LptE is the lipoprotein that helps LptD deliver lipopolysaccharide to the outer membrane, and this version comes from Betaproteobacteria. The site was an exposed β-strand, which a 66-residue minibinder paired with through a strand of its own, flanked by a loop and a helix.

Target sequence: MQRRAFLVFSASSASLALASLGGCGFALRKAPNFAFTTLYSGLAESSPLGVELRRSLESTGKVKVISDARRINDAQVVLDVLQDQREKVVLSLNSSGQVREFQLRLRFVFRLRTLAGKELIPATEIALQRDISFNESAVLAKEAEESLLYRDMQSDVVQQIMRRLAAVKEL

Starting binder: QDYDYDDGNTYLRVPYQKEDGKEDYISMRESDGRLSMEEIMRAMRKGRKKLSKEDYKNFLRILLRQ

Computed backbone of the complex, before any changes:
Amino acid sequence: MQRRAFLVFSASSASLALASLGGCGFALRKAPNFAFTTLYSGLAESSPLGVELRRSLESTGKVKVISDARRINDAQVVLDVLQDQREKVVLSLNSSGQVREFQLRLRFVFRLRTLAGKELIPATEIALQRDISFNESAVLAKEAEESLLYRDMQSDVVQQIMRRLAAVKEL
Amino acid sequence: QDYDYDDGNTYLRVPYQKEDGKEDYISMRESDGRLSMEEIMRAMRKGRKKLSKEDYKNFLRILLRQ
């Protein structure tokens, strides 16, 4: 009577596989409802942050993003970008006076309003930072690492914007 | 408050300590990972005026690597 032990083991493996396939990414990708269906983005059409935000919103199938300022009146809500700034702060030097560490900073300030000017989200700051250090053996990779860290911070900004947009319950 | 938006630019900031003990920065605008000669010359003039001799020496090393 050993066939039932195999079935129990096989069922456990199948359950683990299904849990892996349906993992946390699927639950996060199940689109929240938005109180609006059209949004004007104050981010430039060519901005990498603006492109990523549009893609994230439109991938929900629930929000159309307008970037053309001439069509702002077609939007229910307006995302105002108040600040979008990158900083690179020198943290430390080596004994030769060369920079050993930078702190990479991204500071993004936005607001959400209706066309009539009703404030739905007040001016909100998202401030992120990452430290990057140099050593002599890794000098050639540092420009690529800096770019990767800024892209990681950018994606974090987009996700924070998405959560705050979804939290708006009524216009 | 002044919410000037300037997408695609990075500010390089070099900290220094003022005479009153407060921290301040010499800030330079990078475009495409580079400092213009105008930014370099402006930063050198400010650094010569504001920094100690030792701090100015280190500051020049930072600038010349850019």
């Amino acid at each position: 009577m050993q066939r039932r032990a195999f079935l129990v083991f096989s069922a456990s493996s199948a359950s683990l596989a299904l849990a892996s396939l349906g993992g946390c990414g699927f639950a996060l990708r199940k689109a929240p409802n938005f109180a609006f269906t059209t949004l004007y983005s104050g981010l430039a059409e060519s901005s990498p942050l603006g492109v990523e935000l549009r893609r994230s919103l439109e991938s929900t199938g629930k929000v159309k993003v307008i970037s053309d300022a001439r069509r702002i009146n077609d939007a229910q809500v307006v995302l105002d970008v108040l600040q979008d700034q990158r900083e690179k702060v020198v943290l430390s030097l080596n004994s030769s006076g060369q920079v050993r560490e930078f702190q990479l900073r991204l500071r993004f300030v936005f607001r959400l309003r209706t066309l009539a000017g009703k404030e739905l989200i007040p001016a909100t700051e998202i401030a992120l930072q990452r430290d990057i250090s140099f050593n002599e053996s890794a000098v050639l990779a540092k420009e690529a690492e800096e770019s990767l860290l800024y892209r990681d911070m950018q994606s974090d900004v987009v996700q924070q914007i998405m959560r705050r947009l979804a939290a708006v319950k009524e216009l | 408050q002044d919410y000037d938006y300037d997408d695609g630019n990075t500010y390089l900031r070099v900290p220094y300590q003022k005479e009153d003990g407060k921290e301040d920065y010499i800030s330079m605008r990078e475009s495409d990972g580079r400092l213009s000669m105008e930014e370099i010359m402006r930063a050198m003039r400010k650094g010569r005026k504001k920094l100690s001799k030792e701090d100015y020496k280190n500051f020049l090393r930072i600038l010349l690597r850019q």

The structures and outcomes here were all predicted, with no binding measurements behind them. Each mutant was compared with the baseline, the best design up to then, and its edits were dropped unless noted. Edited residues are the binder's, and their contact partners are LptE's.

## Mutant 1: position 10

The edit was threonine 10 to tryptophan, at a loop residue lying against Arg86 and Glu87. In this variant, the binder's predicted hold was far stronger, and it became the baseline.

Trp10 kept both contacts and reached Leu104, Arg105, Leu106, Tyr150 and Met153. Binder Asp6 and Asp7 gained hydrogen bonds to the backbone of target Asp84. The indole probably buried a largely nonpolar patch beyond threonine's reach.

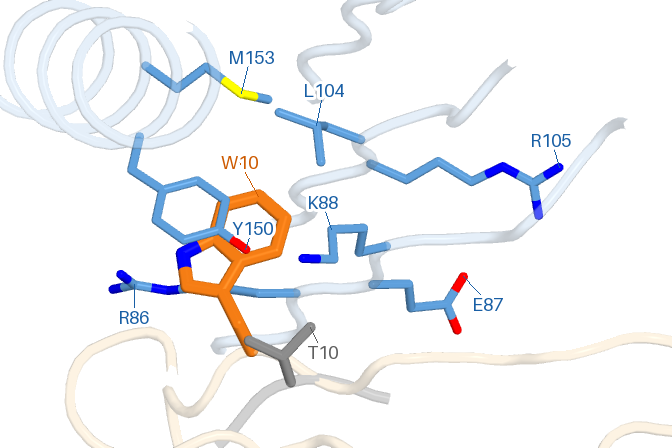
Threonine 10 (old, gray) to tryptophan (new, orange), with target residues in blue, including Arg86, Leu104, Tyr150 and Met153. Here and below, any dashes link polar atoms that lie close in one sampled model; some don't hold up in repeat predictions, and the text doesn't count them.

## Mutant 2: positions 5, 9 and 12

This combined tyrosine 5 to histidine, asparagine 9 to leucine and leucine 12 to valine. The first two residues only grazed LptE, while Leu12 rested on Lys88 and Phe102. Together, the edits made predicted binding weaker.

Val12 lost Phe102 and scarcely reached Lys88, and binder Asp7 lost its backbone bond. The shorter side chain may have contributed, but it wasn't tested alone.

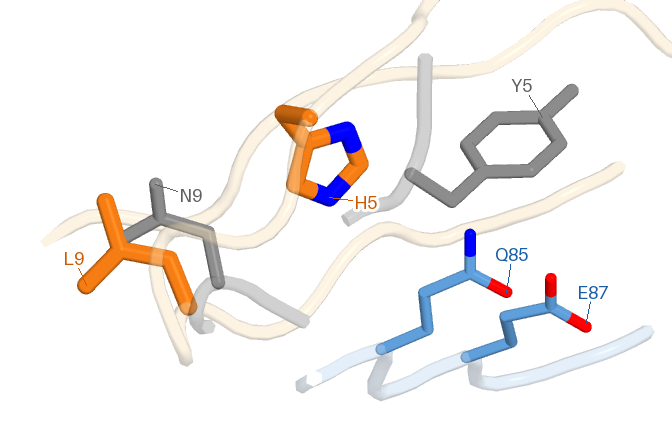
Tyrosine 5 to histidine and asparagine 9 to leucine, with target Gln85 and Glu87.

## Mutant 3: positions 8, 10 and 62

Next came glycine 8 to asparagine, tryptophan 10 to tyrosine and isoleucine 62 to valine. Gly8's backbone bonded to Asp84 and Arg86, Trp10 covered its patch, and helical Ile62 touched Leu93 and Val99. The modelled interaction lost much of its strength against the baseline.

The binder shifted, with Asn8 disengaged, Tyr10 keeping only Arg86 and Tyr150, and Val62 only Val99. Any of these losses could have mattered.

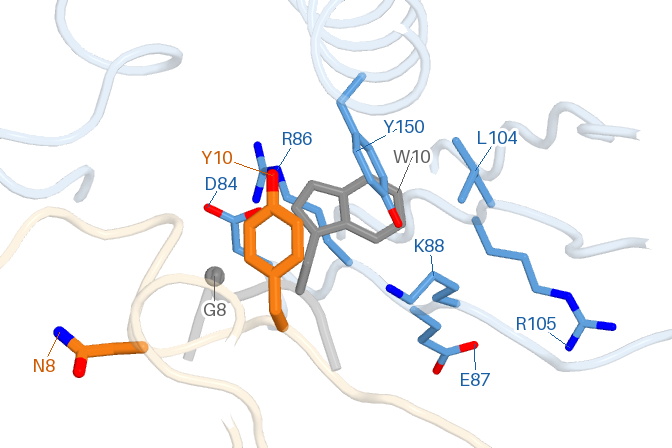
Tryptophan 10 to tyrosine and glycine 8 to asparagine, with target Asp84, Arg86 and Tyr150.

## Mutant 4: position 30

Glutamate 30 to methionine replaced a loop residue that formed a salt bridge with Lys88 and a hydrogen bond with Tyr150. With this edit, the computed association seemed to deteriorate sharply.

No reliable placement emerged. Methionine can't replace those polar contacts, which may have mattered in this particular sequence.

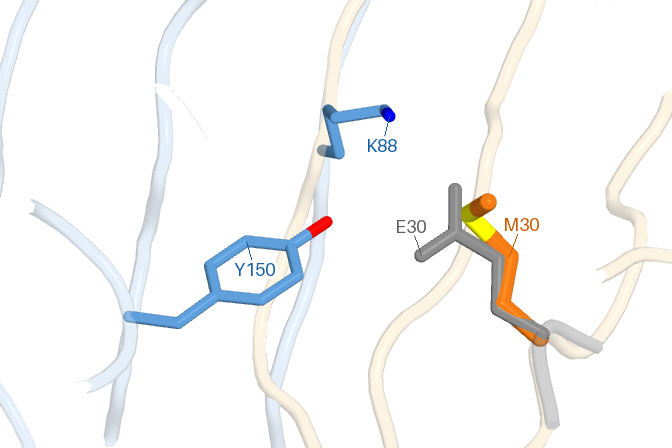
Glutamate 30 to methionine, overlaid on the baseline pose, with target Lys88 and Tyr150.

## Mutant 5: positions 5, 10 and 11

The edits were tyrosine 5 to aspartate, tryptophan 10 to aspartate and tyrosine 11 to phenylalanine. Tyr5 was peripheral, Trp10 packed extensively, and Tyr11 paired its backbone with Arg86 and Lys88. This variant's predicted grip was far weaker.

The binder couldn't be placed with confidence. A small charged group in place of the indole was a plausible cause, though not an isolated one.

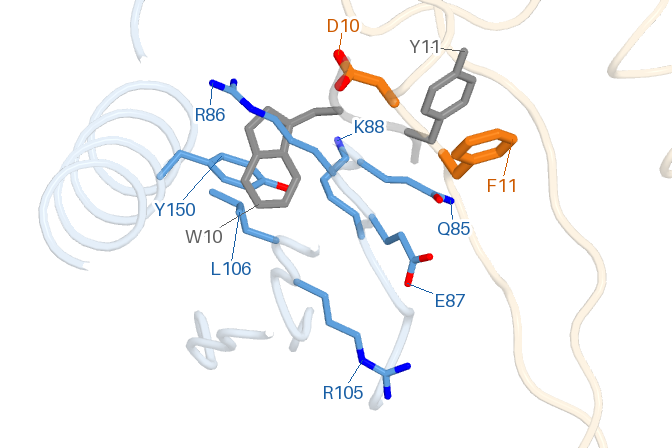
Tryptophan 10 to aspartate and tyrosine 11 to phenylalanine, with target Arg86, Lys88 and Tyr150.

## Mutant 6: position 5

Tyrosine 5 to aspartate was tried alone, removing a ring that brushed Asp84, Gln85 and Arg86. It made predicted binding essentially no different.

Asp5 had no consistent contact. The ring apparently contributed little, pointing to the other two edits for the previous result.

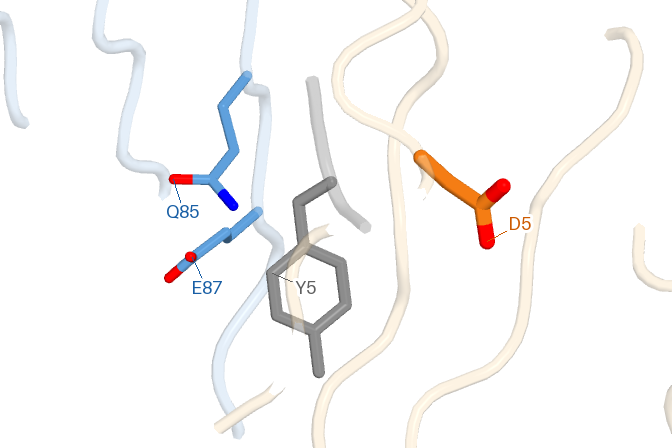
Tyrosine 5 to aspartate, with target Gln85 and Glu87.

## Mutant 7: position 6

Aspartate 6 to glutamine changed a residue that touched Gln83 and hydrogen-bonded to Asp84's backbone. The modelled interaction fell far below the baseline in strength.

The binder docked differently, with no lasting contact from Gln6. The short carboxylate had probably helped pin the loop.

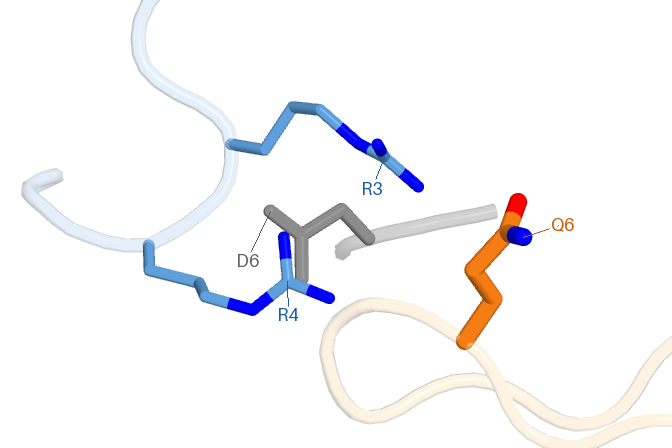
Aspartate 6 to glutamine, with the old binder overlaid on the new pose, near target Arg3 and Arg4.

## Mutant 8: positions 5, 13 and 30

This joined tyrosine 5 to aspartate, arginine 13 to lysine and glutamate 30 to methionine. Tyr5 skimmed the surface, and Glu30 bonded to Lys88 and Tyr150. Arg13, on the pairing strand, touched Val89 and formed a salt bridge with Glu87. With all three, the predicted association seemed to improve, giving a new baseline.

Lys13 kept arginine's contacts, Met30 leaned on Lys88, and Asp5 stayed marginal. The contacts didn't explain the gain. Since Met30 alone had fared very poorly, its effect evidently depended on the accompanying edits.

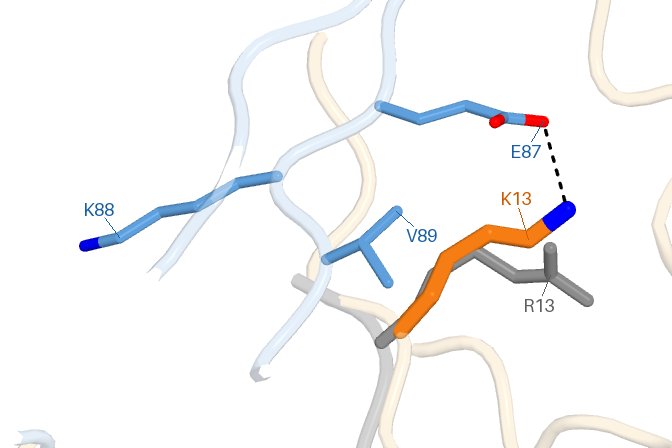
Arginine 13 to lysine, with target Glu87, Lys88 and Val89.

## Mutant 9: position 58

Asparagine 58 to tyrosine enlarged a helix residue resting on Leu93. It made computed binding weaker.

Tyr58 still touched only Leu93, so the ring may have added bulk without finding useful surface.

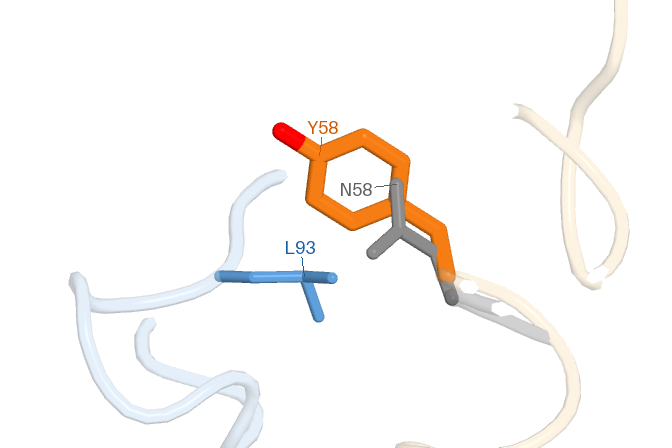
Asparagine 58 to tyrosine, with target Leu93.

## Mutant 10: positions 5, 6 and 65

The edits were aspartate 5 to tryptophan, aspartate 6 to glutamate and arginine 65 to leucine. Asp5 made glancing contacts, Asp6 now met Gln83 and Gln85, and helical Arg65 touched Gln98. In this variant, the expected hold on LptE was far weaker.

There was no dependable pose to inspect. Lengthening Asp6 had hurt before, but the three effects couldn't be separated.

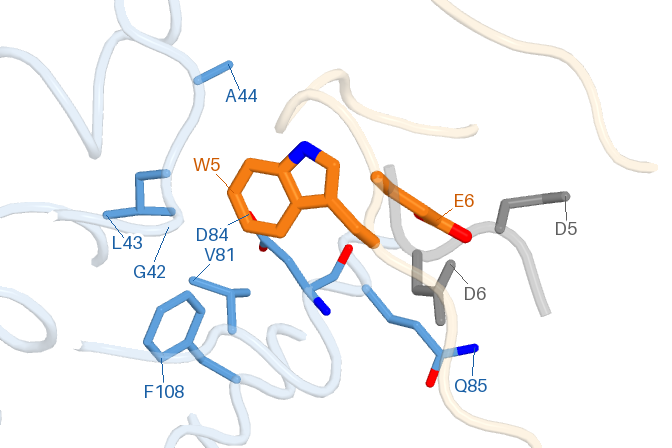
Aspartate 5 to tryptophan and aspartate 6 to glutamate, overlaid on the baseline pose, with target Val81, Asp84 and Gln85.

## Mutant 11: positions 10, 13 and 65

Here tryptophan 10 to glutamate came with lysine 13 to arginine and arginine 65 to asparagine. The old residues met the Tyr150 patch, Glu87 and Gln98, respectively. The combination made predicted binding much weaker.

The pose slid, Glu10 only grazed Arg86, Asn65 hardly reached Gln98, and binder Asp7 and Gly8 lost their backbone bonds. Arg13 kept the salt bridge, so losing the indole seemed a likelier contributor.

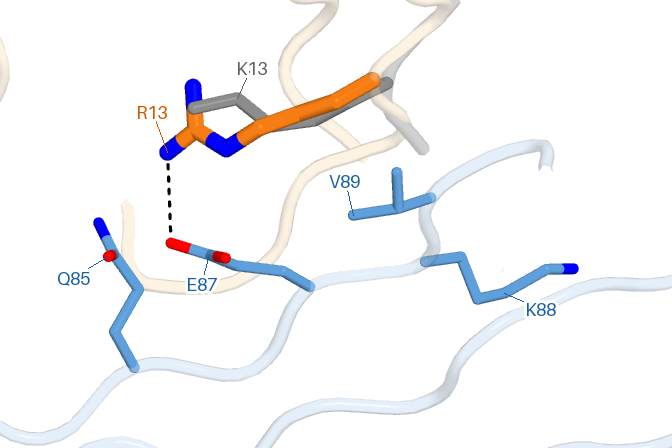
Lysine 13 to arginine, with target Gln85, Glu87, Lys88 and Val89.

## Mutant 12: positions 10, 13 and 30

This combined tryptophan 10 to aspartate, lysine 13 to arginine and methionine 30 to arginine, at residues contacting the Tyr150 patch, Glu87 and Lys88, respectively. The computed interaction lost a great deal of strength.

The binder adopted another pose, with none of the three steadily engaged. That fitted an anchoring role for Trp10, without isolating it.

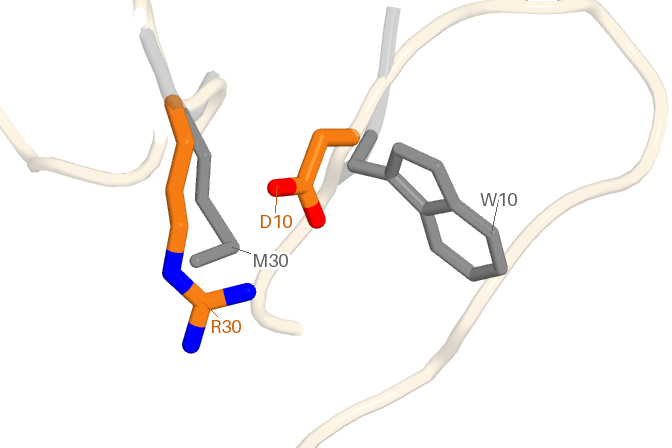
Tryptophan 10 to aspartate and methionine 30 to arginine, with the old binder overlaid on the new pose and no target residue near enough to draw.

## Mutant 13: position 7

Aspartate 7 to glycine altered a loop residue whose backbone bonded to that of Asp84. With glycine, the modelled association seemed to deteriorate.

Both Gly7 and neighbouring Gly8 lacked their bonds to target Asp84. Extra flexibility probably loosened the loop: a side chain can matter even when the backbone makes the contact.

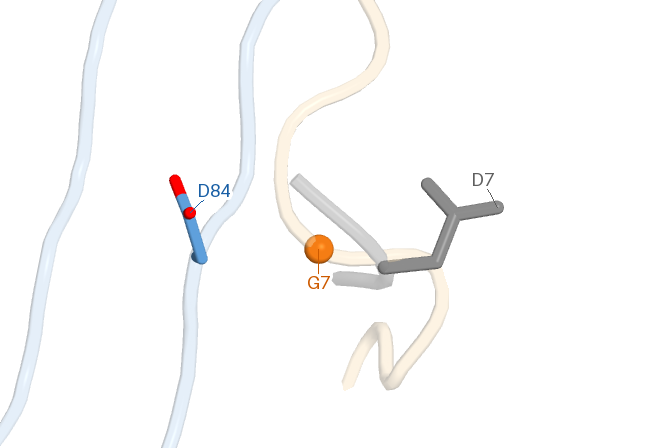
Aspartate 7 to glycine, with target Asp84.

## Mutant 14: position 66

Glutamine 66 to histidine changed the C-terminal residue, which only just reached Lys88. This variant's predicted hold was stronger, and it became the baseline.

His66 hydrogen-bonded to Lys88. An unprotonated imidazole nitrogen can accept a bond from lysine, which plausibly explained the gain.

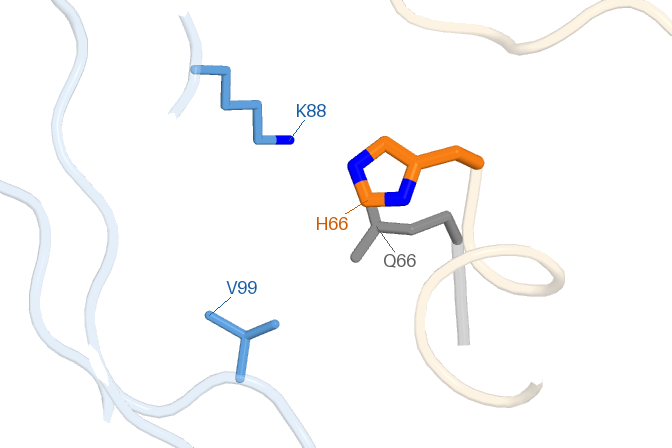
Glutamine 66 to histidine, with target Lys88 and Val99.

## Mutant 15: position 5

Aspartate 5 to tyrosine restored the original residue, removing a negative charge close to Glu87. It made predicted binding far weaker.

No trustworthy pose remained. Contacts didn't explain this, since relieving repulsion should help and the two residues had earlier performed alike. The intervening edits may have changed what this position tolerated.

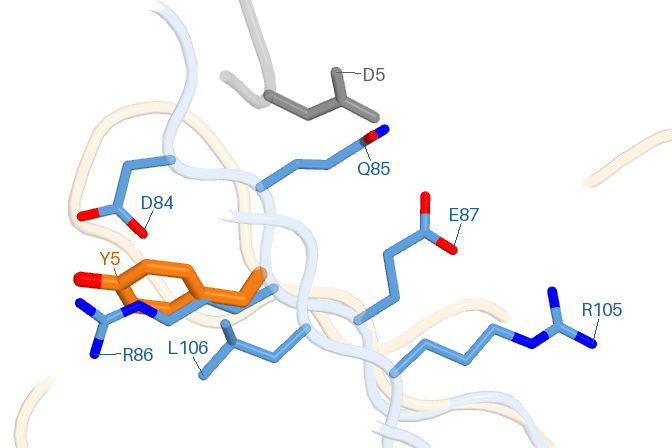
Aspartate 5 to tyrosine, overlaid on the baseline pose, with target Asp84, Gln85, Arg86 and Glu87.

## Mutant 16: position 66

Histidine 66 to tryptophan replaced the hydrogen-bond partner of Lys88. The modelled interaction dropped steeply in strength against the baseline.

Trp66 lay against Lys88 and Phe102 without that bond. Binder Arg65 regained Gln98, while binder Ile62 lost Val90. Indole lacks histidine's acceptor nitrogen, and its bulk may have disturbed the helix's seating.

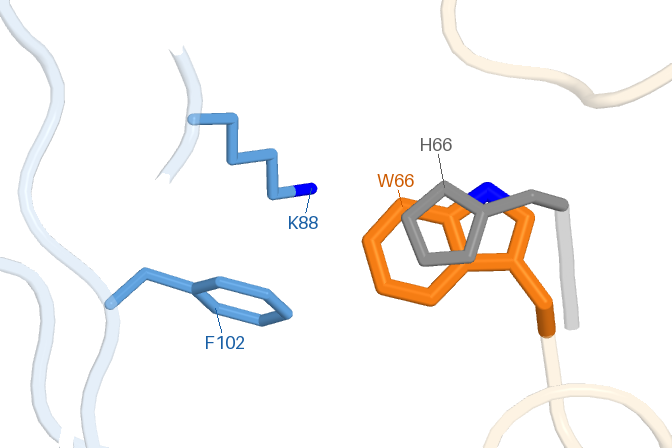
Histidine 66 to tryptophan, with target Lys88 and Phe102.

## Mutant 17: position 7

Aspartate 7 to isoleucine revisited the backbone partner of Asp84. With isoleucine, the predicted association seemed to worsen greatly.

Ile7 merely brushed Val81 through Asp84, and binder Trp10 lost Glu87, Leu104 and Arg105, despite new contacts from binder Asn9 and Tyr11. The β-branched residue probably reshaped the loop and partly unseated the indole.

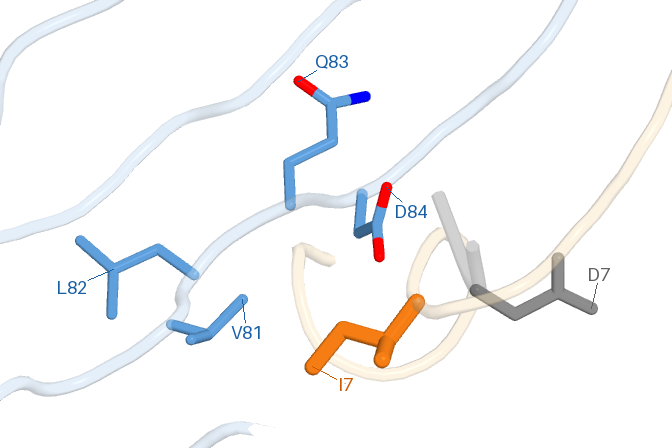
Aspartate 7 to isoleucine, with target Val81, Leu82, Gln83 and Asp84.

## Mutant 18: position 8

Glycine 8 to glutamine added a side chain to another backbone partner of Asp84. It made expected binding weaker.

Gln8 touched Pro48 but lost the hydrogen bond. The loop may need backbone angles that glycine adopts most easily.

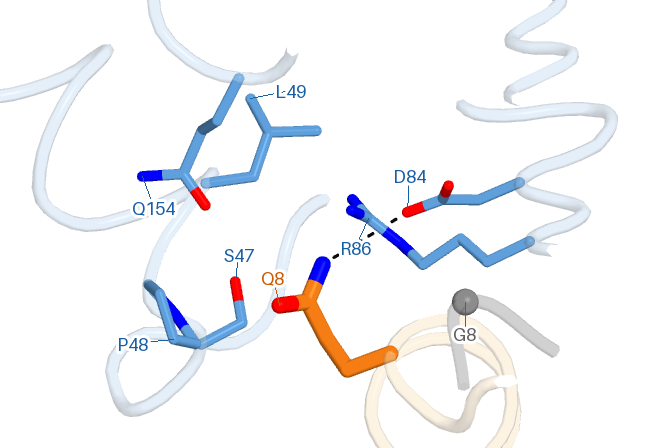
Glycine 8 to glutamine, with target Pro48, Asp84 and Arg86.

## Mutant 19: position 13

Lysine 13 to tryptophan replaced the strand residue that touched Val89 and paired its charge with Glu87. The computed interaction lost strength against the baseline.

Trp13 kept the packing and the backbone bonds to Lys88 and Val90, leaving the missing salt bridge as the likely cost.

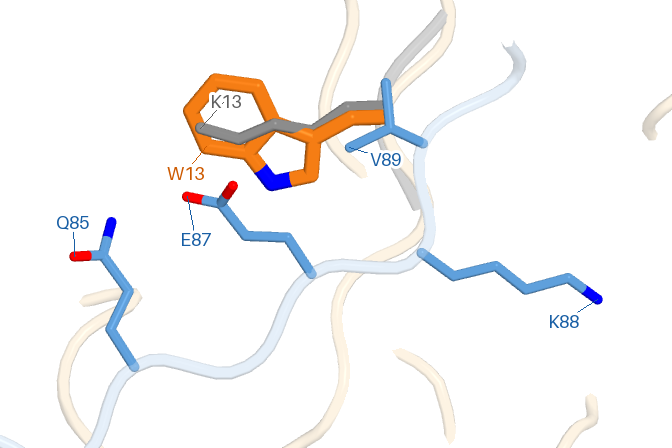
Lysine 13 to tryptophan, with target Gln85, Glu87, Lys88 and Val89.

## What the predictions favored

The best design was mutant 14, predicted to bind far better than the start. It carried Asp5, Trp10, Lys13, Met30 and His66.

Final binder: QDYDDDDGNWYLKVPYQKEDGKEDYISMRMSDGRLSMEEIMRAMRKGRKKLSKEDYKNFLRILLRH

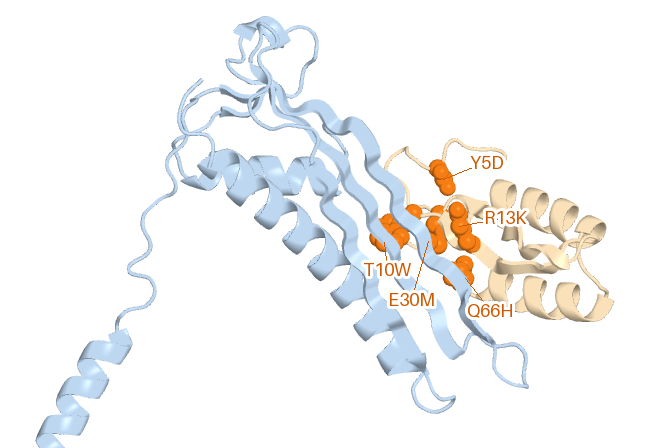
The final complex, with LptE pale blue, the binder pale orange and side chains that differ from the start as orange spheres.

The predictions favored a binder strand pairing through positions 11 and 13 with target Arg86, Lys88 and Val90, plus tryptophan at 10 to cover target Leu104, Tyr150 and Met153. They also favored keeping the binder's Asp6, Asp7 and Gly8 loop against target Asp84, a positive side chain at 13 for target Glu87, and histidine at 66 to hydrogen-bond with target Lys88.

Binder Leu12 and Met30 packed against that same lysine, while helical Asn58 and Ile62 lay against target Leu93, though only position 58 of that pair was tested alone. Binder Asp5 and Met30 depended on context and are best kept together with Lys13.

The things to avoid were longer side chains at 6, glycine or isoleucine at 7, a side chain at 8, and large aromatics at 13, 58 or 66, or at 5 in the final sequence. Smaller or acidic replacements for Trp10 also fared very poorly, although they were only tried alongside other edits.